# Stepwise changes to a minibinder for a class GN sortase

The target is a class GN sortase from Alphaproteobacteria.

Target sequence: MSRRRWLTRSAVLASAIGGLWLAGEGAWMAAKAELGQVLLQRAWDGNRDAPWSGADMSPLARLTAPALGVETIVLDSASGEAMAWGPGHVRGTALPGAPGLAAIAGHRDSHLAFLGDLGPGSEVVIERGGETHRFRVTGAEVVDSRTWRFPAERDGRPRLALSTCWPLDAQTPGPLRLIVHAEAIRA

Starting binder: MSARDELWLLIFRLERQRDRDPDAAVEELERFWREHRDELTESQQRYYRRWAKRFRRVRERRRRRR

Predicted starting complex, target first:
Amino acid sequence: MSRRRWLTRSAVLASAIGGLWLAGEGAWMAAKAELGQVLLQRAWDGNRDAPWSGADMSPLARLTAPALGVETIVLDSASGEAMAWGPGHVRGTALPGAPGLAAIAGHRDSHLAFLGDLGPGSEVVIERGGETHRFRVTGAEVVDSRTWRFPAERDGRPRLALSTCWPLDAQTPGPLRLIVHAEAIRA
Amino acid sequence: MSARDELWLLIFRLERQRDRDPDAAVEELERFWREHRDELTESQQRYYRRWAKRFRRVRERRRRRR
């Protein structure tokens, strides 16, 4: 068998193994994103500060959209690293359910994709600190993230701002953000 | 901007005028449907129908008060 035929057969095998490995990587990355929320849910249920060893974020709240069957764990940080695993609380805003305006940010193609299925009057529920806070969607706006900032409001009726990239169907990054506004439902 | 994003923003805009002029709100929403329905997925069409039904209920309540 010539060296050239042997090298050709080895190259074909190496390419096939590489292709299978890359396909497995794509499936594993999707499974990791889902596993992250499962681990966050377990940490939430167990009242733990970290979802796994070495995590640099903690579960802060459980966010649900009951009519949509959506549930996600909100993290105490909206850093780029944290938002790979779940929506994050925007530092400097009120805690979700507290008096004032709480802002939560997340990716439009994962944990906050469901915003596109909300409309006026939709219910959103926050569980935090053993308490349940119900909110009703009141409006939405598109803002430019380069010039717009969440207000630092810490008084009055609890309010919620859910933020993600705009347009929702776009695949290209841009400066526009969608803000969905909700207000606490009085008991 | 996709038809889906346009529909979403339209729903929020029409909500602000729904009680003031429910006939106009329903007409504008139904015009959007006639012009854009083929650009929507099945899921997005279900979203349209859900919110259109709510706007039509407001119109019907207003018409009963006449």
């Amino acid at each position: 068998m010539s060296r050239r035929r042997w090298l050709t057969r080895s190259a074909v095998l190496a390419s096939a193994i590489g292709g299978l490995w890359l396909a497995g990587e794509g499936a594993w990355m999707a499974a990791k994103a889902e596993l992250g929320q499962v681990l966050l849910q377990r940490a939430w249920d167990g009242n733990r500060d970290a979802p796994w060893s070495g995590a640099d974020m903690s579960p802060l709240a459980r966010l649900t959209a009951p009519a949509l069957g959506v549930e996600t764990i909100v993290l105490d940080s909206a850093s780029g690293e944290a938002m790979a695993w779940g929506p994050g609380h925007v530092r400097g805003t009120a805690l979700p359910g507290a008096p004032g305006l709480a802002a939560i940010a997340g990716h439009r193609d994962s944990h906050l994709a469901f915003l596109g299925d909300l409309g006026p009057g939709s219910e959103v529920v926050i569980e935090r600190g053993g308490e349940t806070h119900r909110f009703r969607v009141t409006g939405a706006e598109v803002v430019d993230s380069r010039t717009w900032r969440f207000p630092a409001e810490r008084d009055g009726r609890p309010r919620l701002a859910l933020s993600t990239c705009w347009p929702l169907d776009a695949q290209t990054p841009g400066p526009l953000r969608l803000i969905v506004h909700a207000e606490a439902i009085r008991a | 901007m996709s038809a889906r994003d346009e529909l979403w923003l339209l729903i929020f805009r029409l909500e602000r005028q729904r009680d003031r002029d429910p006939d106009a709100a329903v007409e504008e929403l139904e015009r959007f449907w006639r012009e854009h329905r083929d650009e929507l997925t099945e899921s997005q069409q279900r979203y349209y129908r859900r919110w259109a039904k709510r706007f039509r209920r407001v119109r019907e309540r207003r018409r009963r008060r006449r």

All structures and binding outcomes are computational estimates, and none has been measured.

## D5N/W8V/L9N/Y47V

The binder's Asp5, Trp8 and Leu9 all touch target Trp166. Trp8 and Tyr47 also hydrogen-bond to the backbone of target Leu118. Together, these changes are predicted to weaken binding greatly. No reliable pose emerges, perhaps because so much nonpolar surface disappears at once.

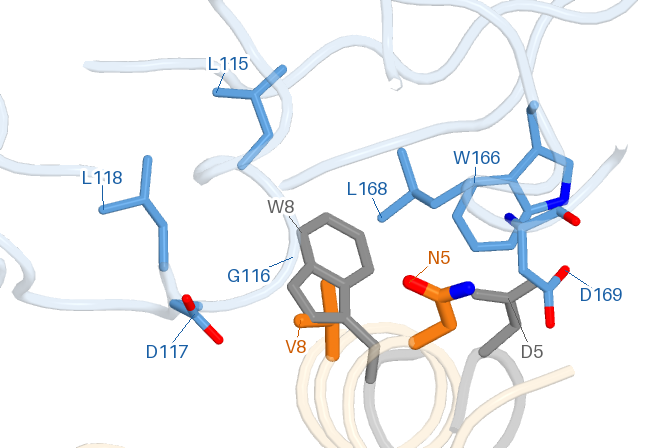
W8V and D5N near target Leu118, Trp166 and Leu168, with old side chains gray, new ones orange and target residues blue. Here and below, any dashes link polar atoms that lie close in one sampled model; the discussion ignores those that don't recur across predictions.

## R4E/D5N/L9N/Y47A

This design changes Asp5, Leu9 and Tyr47 along with Arg4, which grazes target Asp117 and Asp169. Its modelled grip is far worse than the starting binder's. Again the pose is unresolved, so keeping Trp8 is evidently not enough.

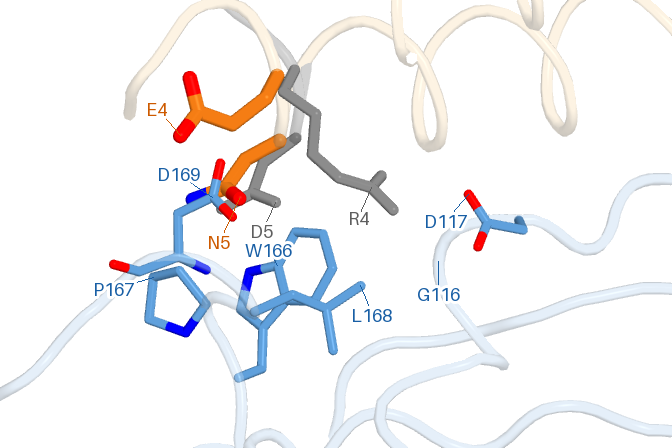
D5N and R4E, laid onto the earlier pose, near target Asp117, Trp166 and Asp169.

## D5H/F12L/Y47F/R54L

Binder Phe12 lies across target Gly119, Pro120, Val137, Gly139 and Ala140, while Asp5, Tyr47 and Arg54 hydrogen-bond to the target backbone. The predicted affinity of this design trails that of the starting binder. The pose shifts and Leu12 moves toward target Val142 and Trp166. Losing the ring at position 12 and those backbone bonds may both contribute.

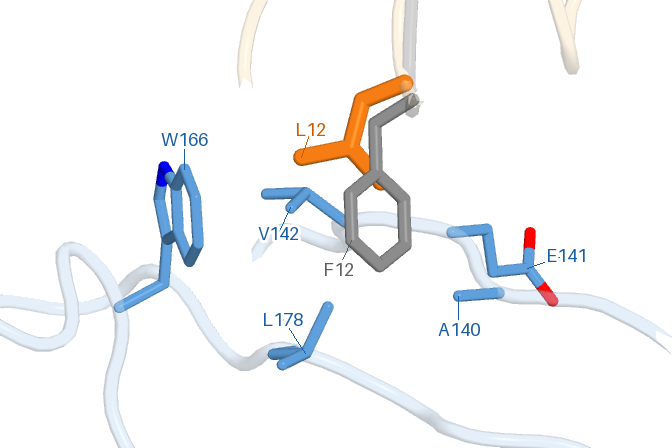
F12L near target Ala140, Val142 and Trp166, with the old binder laid onto the new pose.

## D5T

Binder Asp5 hydrogen-bonds to the backbone of target Leu168 but sits near the like charge of Asp169. Threonine here is predicted to weaken binding. Thr5 still touches target Trp166, but the bond is gone, and binder Met1 and Trp8 lose contact with that ring. Aspartate's anchoring role seems to outweigh the repulsion.

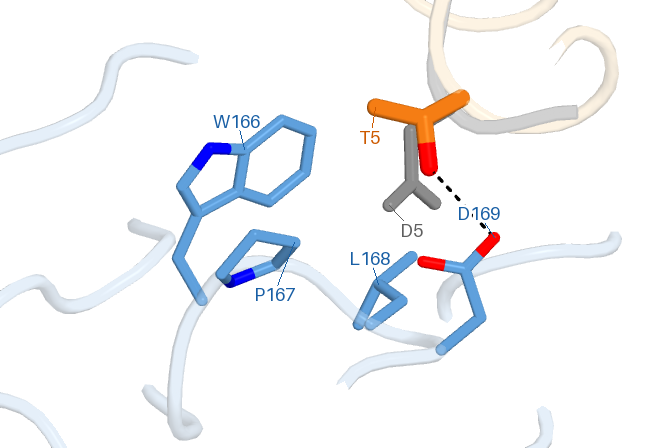
D5T beside target Trp166, Leu168 and Asp169.

## D23E

Asp23, in the binder's second helix, has no steady target contact. With glutamate, the modelled grip is about the same, as expected when a charge is conserved away from the interface. The starting binder remains the current lead.

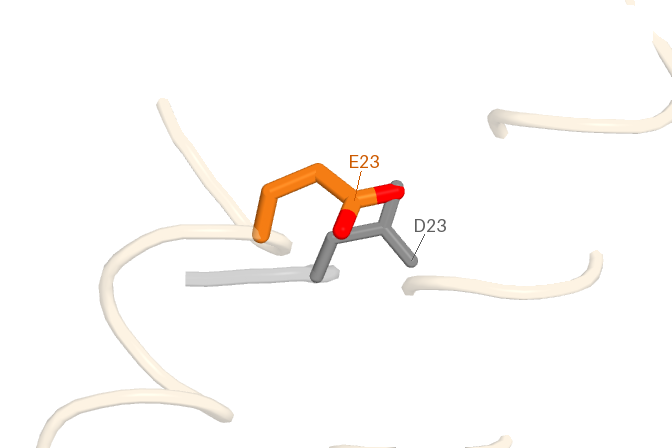
D23E, with no target residue close enough to be drawn.

## W51Y

Trp51, in the binder's third helix, rests on target Gly119 and Pro120. The predicted affinity with tyrosine exceeds that of the current lead, and the change is kept. Tyr51 preserves both contacts and adds a hydrogen bond to the backbone of target Pro120. The smaller ring may simply fit this loop better.

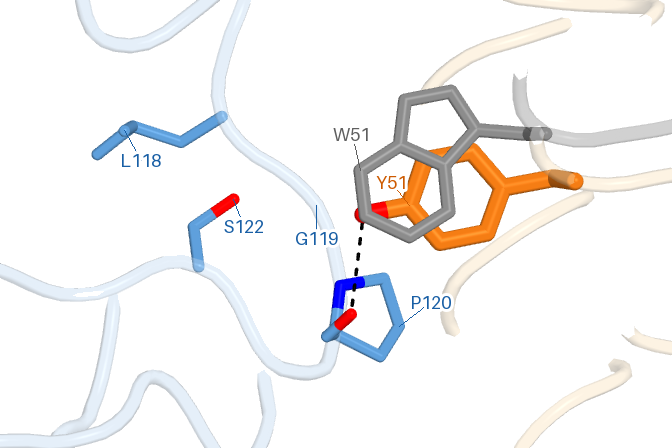
W51Y beside target Gly119 and Pro120.

## W8I/F12Y/E15W/S43R

Binder Trp8 reaches into a nonpolar patch that includes target Trp166, Leu178 and Val180. Phe12 and Glu15 touch target Pro120, and Ser43 has no steady partner. This combination is predicted to strengthen binding greatly and becomes the current lead.

Ile8 touches only target Gly116, Tyr12 keeps the phenylalanine's contacts, and Trp15 lies against Pro120. Binder Arg43 and Arg4 form salt bridges with target Asp117 and Asp169, respectively. Charge pairing and ring packing on proline plausibly offset the lost Trp8 contacts, though no single change can be credited.

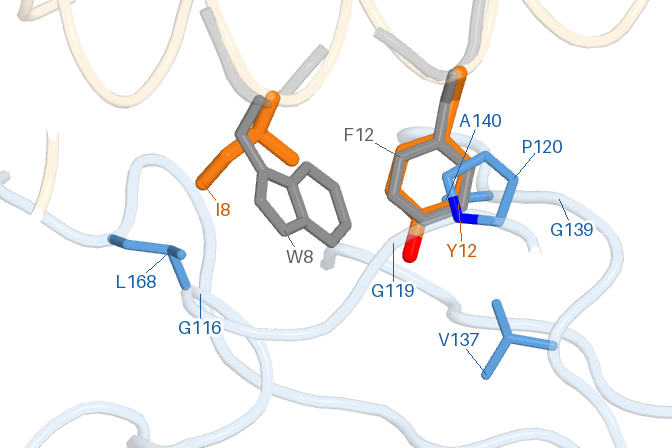
F12Y and W8I near target Gly116, Pro120, Val137 and Ala140.

## Y12V

Binder Tyr12 spans the target's Gly119–Pro120 loop and the strand carrying Val137, Gly139 and Ala140. With valine, the modelled grip is far worse. Val12 reaches only target Gly139 and Ala140, and binder Ile11 loses touch with Pro120. Valine appears too short to bridge loop and strand.

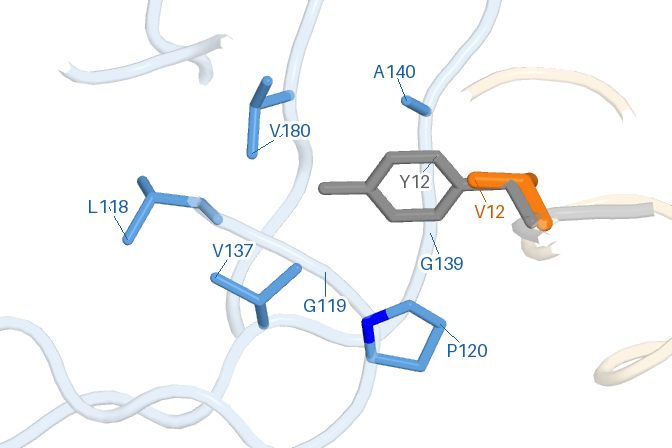
Y12V among target Pro120, Val137, Gly139 and Ala140.

## M1I/D5T/Y12F/R54T

Besides Tyr12, this design changes Met1, which lies on target Trp166 and Pro167, and Asp5 and Arg54, which bond to the target backbone. Its predicted affinity falls far below the current lead's. Phe12 keeps the ring contacts, but Ile1 only brushes target Trp166 and neither threonine retains the backbone bond. Those losses are the likelier cause.

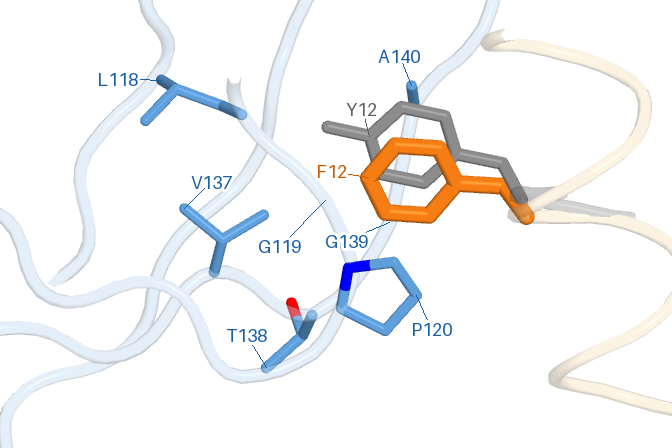
Y12F near target Pro120, Val137 and Thr138.

## L9M/Y12W/Y51R/R54K

Binder Leu9 touches target Val142 and Trp166, while Tyr12, Tyr51 and Arg54 converge on Pro120. The changes are predicted to weaken binding. Met9 and Trp12 preserve their predecessors' contacts, but Arg51 leaves target Pro120 and Lys54 makes no backbone bond. A looser hold on this loop may be responsible.

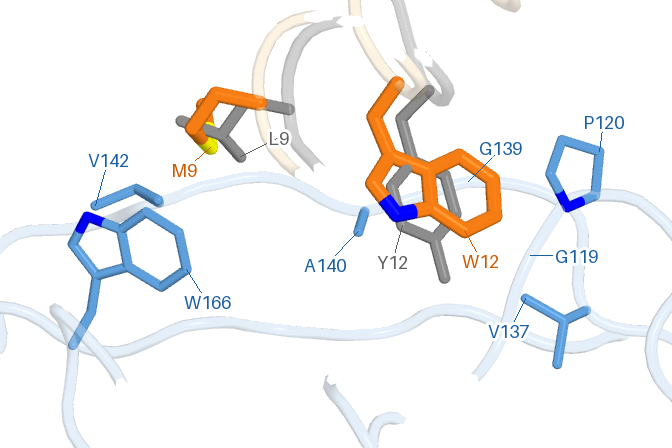
Y12W and L9M near target Pro120, Val142 and Trp166.

## R4Q/L9Y/Y12F/R54I

Binder Arg4 pairs with target Asp169, Leu9 touches Val142 and Trp166, and Tyr12 and Arg54 meet Pro120. With these replacements, the modelled grip is far worse. Phe12 again holds its place, but neutral Gln4 cannot form the salt bridge, and Tyr9 and Ile54 have no steady contact. These losses probably add up.

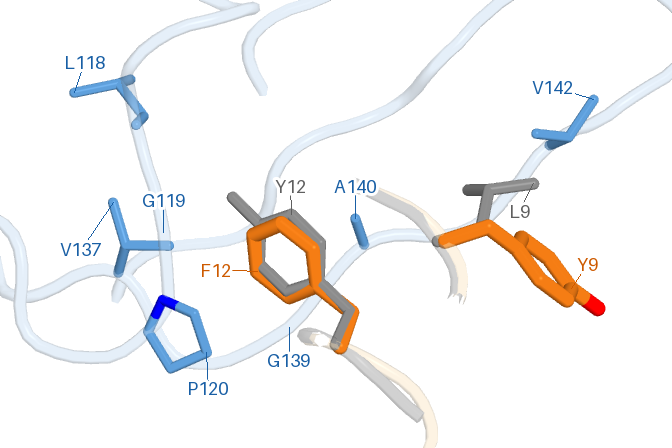
Y12F and L9Y near target Pro120, Ala140 and Val142.

## Y12H

Binder Tyr12 extends from target Pro120 to Val137. The predicted affinity with histidine trails that of the current lead. His12 gains a hydrogen bond to the backbone of target Ala140 but no longer reaches Val137, suggesting that broad nonpolar coverage matters more here.

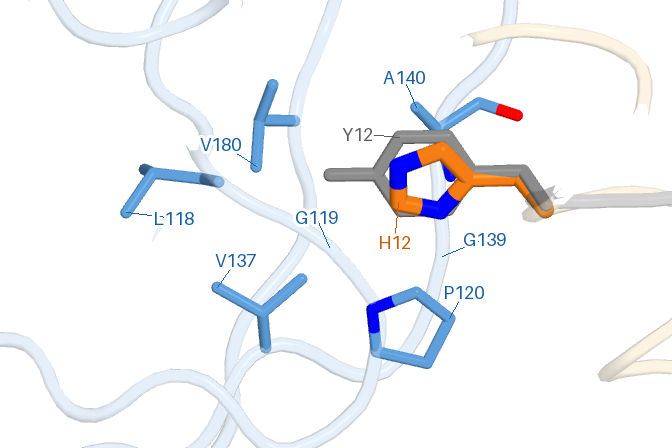
Y12H among target Pro120, Val137 and Ala140.

## S2D/I8M/L9I/R50H

Binder Ser2 hydrogen-bonds to target Asp169, Ile8 touches Gly116, Leu9 touches Val142 and Trp166, and Arg50 grazes Asp117. This design is predicted to weaken binding. Met8 gains contact with target Trp166, Leu168 and Leu178, but Ile9 loses Val142. Asp2 brings a negative charge beside target Asp169, which may explain why binder Arg4's salt bridge disappears.

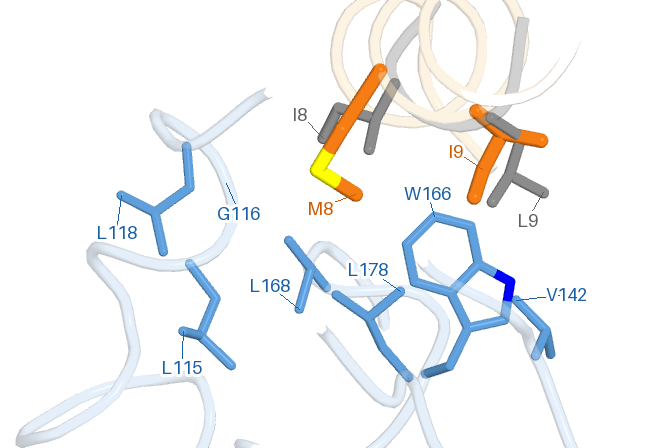
I8M and L9I near target Gly116, Val142, Trp166 and Leu178.

## R4F/L9Q/R50K/Y51E

Binder Arg4 and Arg50 lie by the target's aspartates, Leu9 on Val142 and Trp166, and Tyr51 on Gly119 and Pro120. With these changes, the modelled grip is far worse. The binder docks differently, with Gln9 near target Leu95 and Glu51 paired with Arg91. Making positions 9 and 51 polar while removing Arg4's charge likely undermines the original fit.

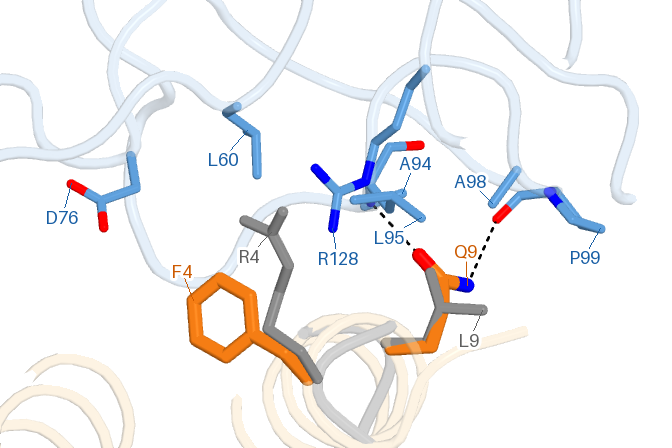
L9Q and R4F near target Leu95, Pro99 and Arg128, with the old binder laid onto the new pose.

## Y51F

In the current lead, Tyr51 rests on target Gly119 and Pro120 and hydrogen-bonds to their backbone. The predicted affinity with phenylalanine is about equal, and tyrosine stays. Phe51 lacks those bonds but keeps the packing and adds target Leu118, so the ring appears to matter more than the hydroxyl.

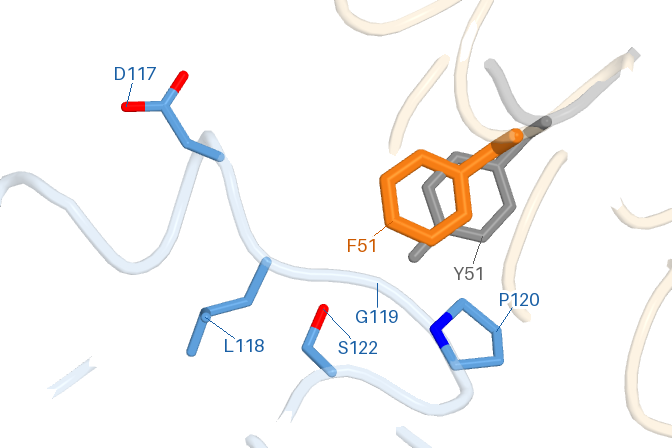
Y51F beside target Leu118, Gly119 and Pro120.

## M1L/R4Y/I8K/R50E

Binder Met1 touches target Trp166 and Pro167, Arg4 pairs with Asp169, Ile8 touches Gly116, and Arg50 grazes Asp117. The changes are predicted to weaken binding greatly. Leu1 keeps its contacts, and Tyr4 and Lys8 bond to the backbone of target Gly116. However, the salt bridge is lost and binder Leu9 leaves target Val142. Placing lysine's charge beside a nonpolar patch may add to the cost.

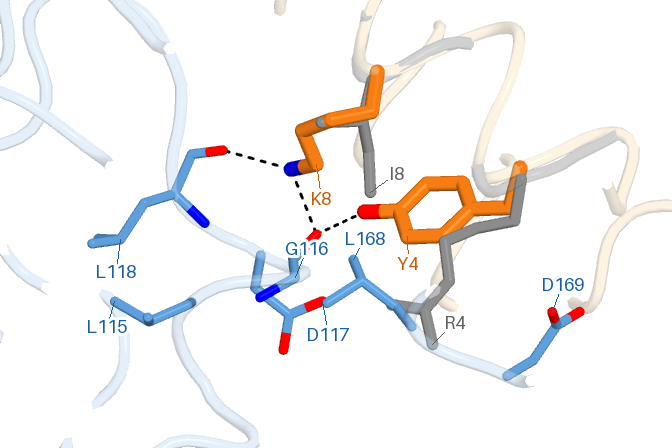
I8K and R4Y near target Gly116, Leu118 and Asp169.

## The final design

The best design carries W8I/F12Y/E15W/S43R/W51Y. It has a confidently modelled interface and is predicted to bind far better than the starting binder.

Final binder: MSARDELILLIYRLWRQRDRDPDAAVEELERFWREHRDELTERQQRYYRRYAKRFRRVRERRRRRR

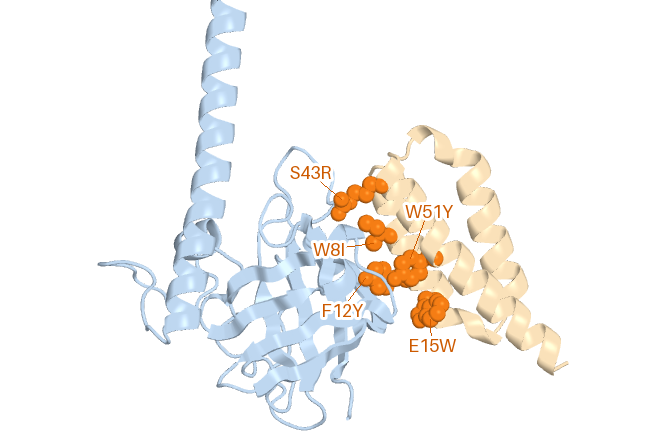
The final complex, with the target pale blue, the binder pale orange and the side chains that differ from the start as orange spheres.

## What this target wants from a binder

The predictions favor aromatic rings around the target's Gly119–Pro120 loop. Binder position 12 needs a ring that also reaches target Val137, with tyrosine outperforming histidine and especially valine. Position 51 suits tyrosine or phenylalanine. Near target Trp166, aspartate is preferred to threonine at position 5, probably for its bond to the Leu168 backbone.

Other preferences rest on combined changes and are less certain. They include nonpolar side chains at binder positions 1, 8 and 9, Trp15 on target Pro120, and Arg4 and Arg43 opposite target Asp169 and Asp117. Binder Tyr47 and Arg54 supply further bonds to the loop backbone.

The models argue against small side chains at position 12 and, more tentatively, against polar ones at 9, charges at 8 or 51, and additional acidic residues near the target's aspartates. New hydrogen bonds do not reliably make up for lost packing or charge pairs.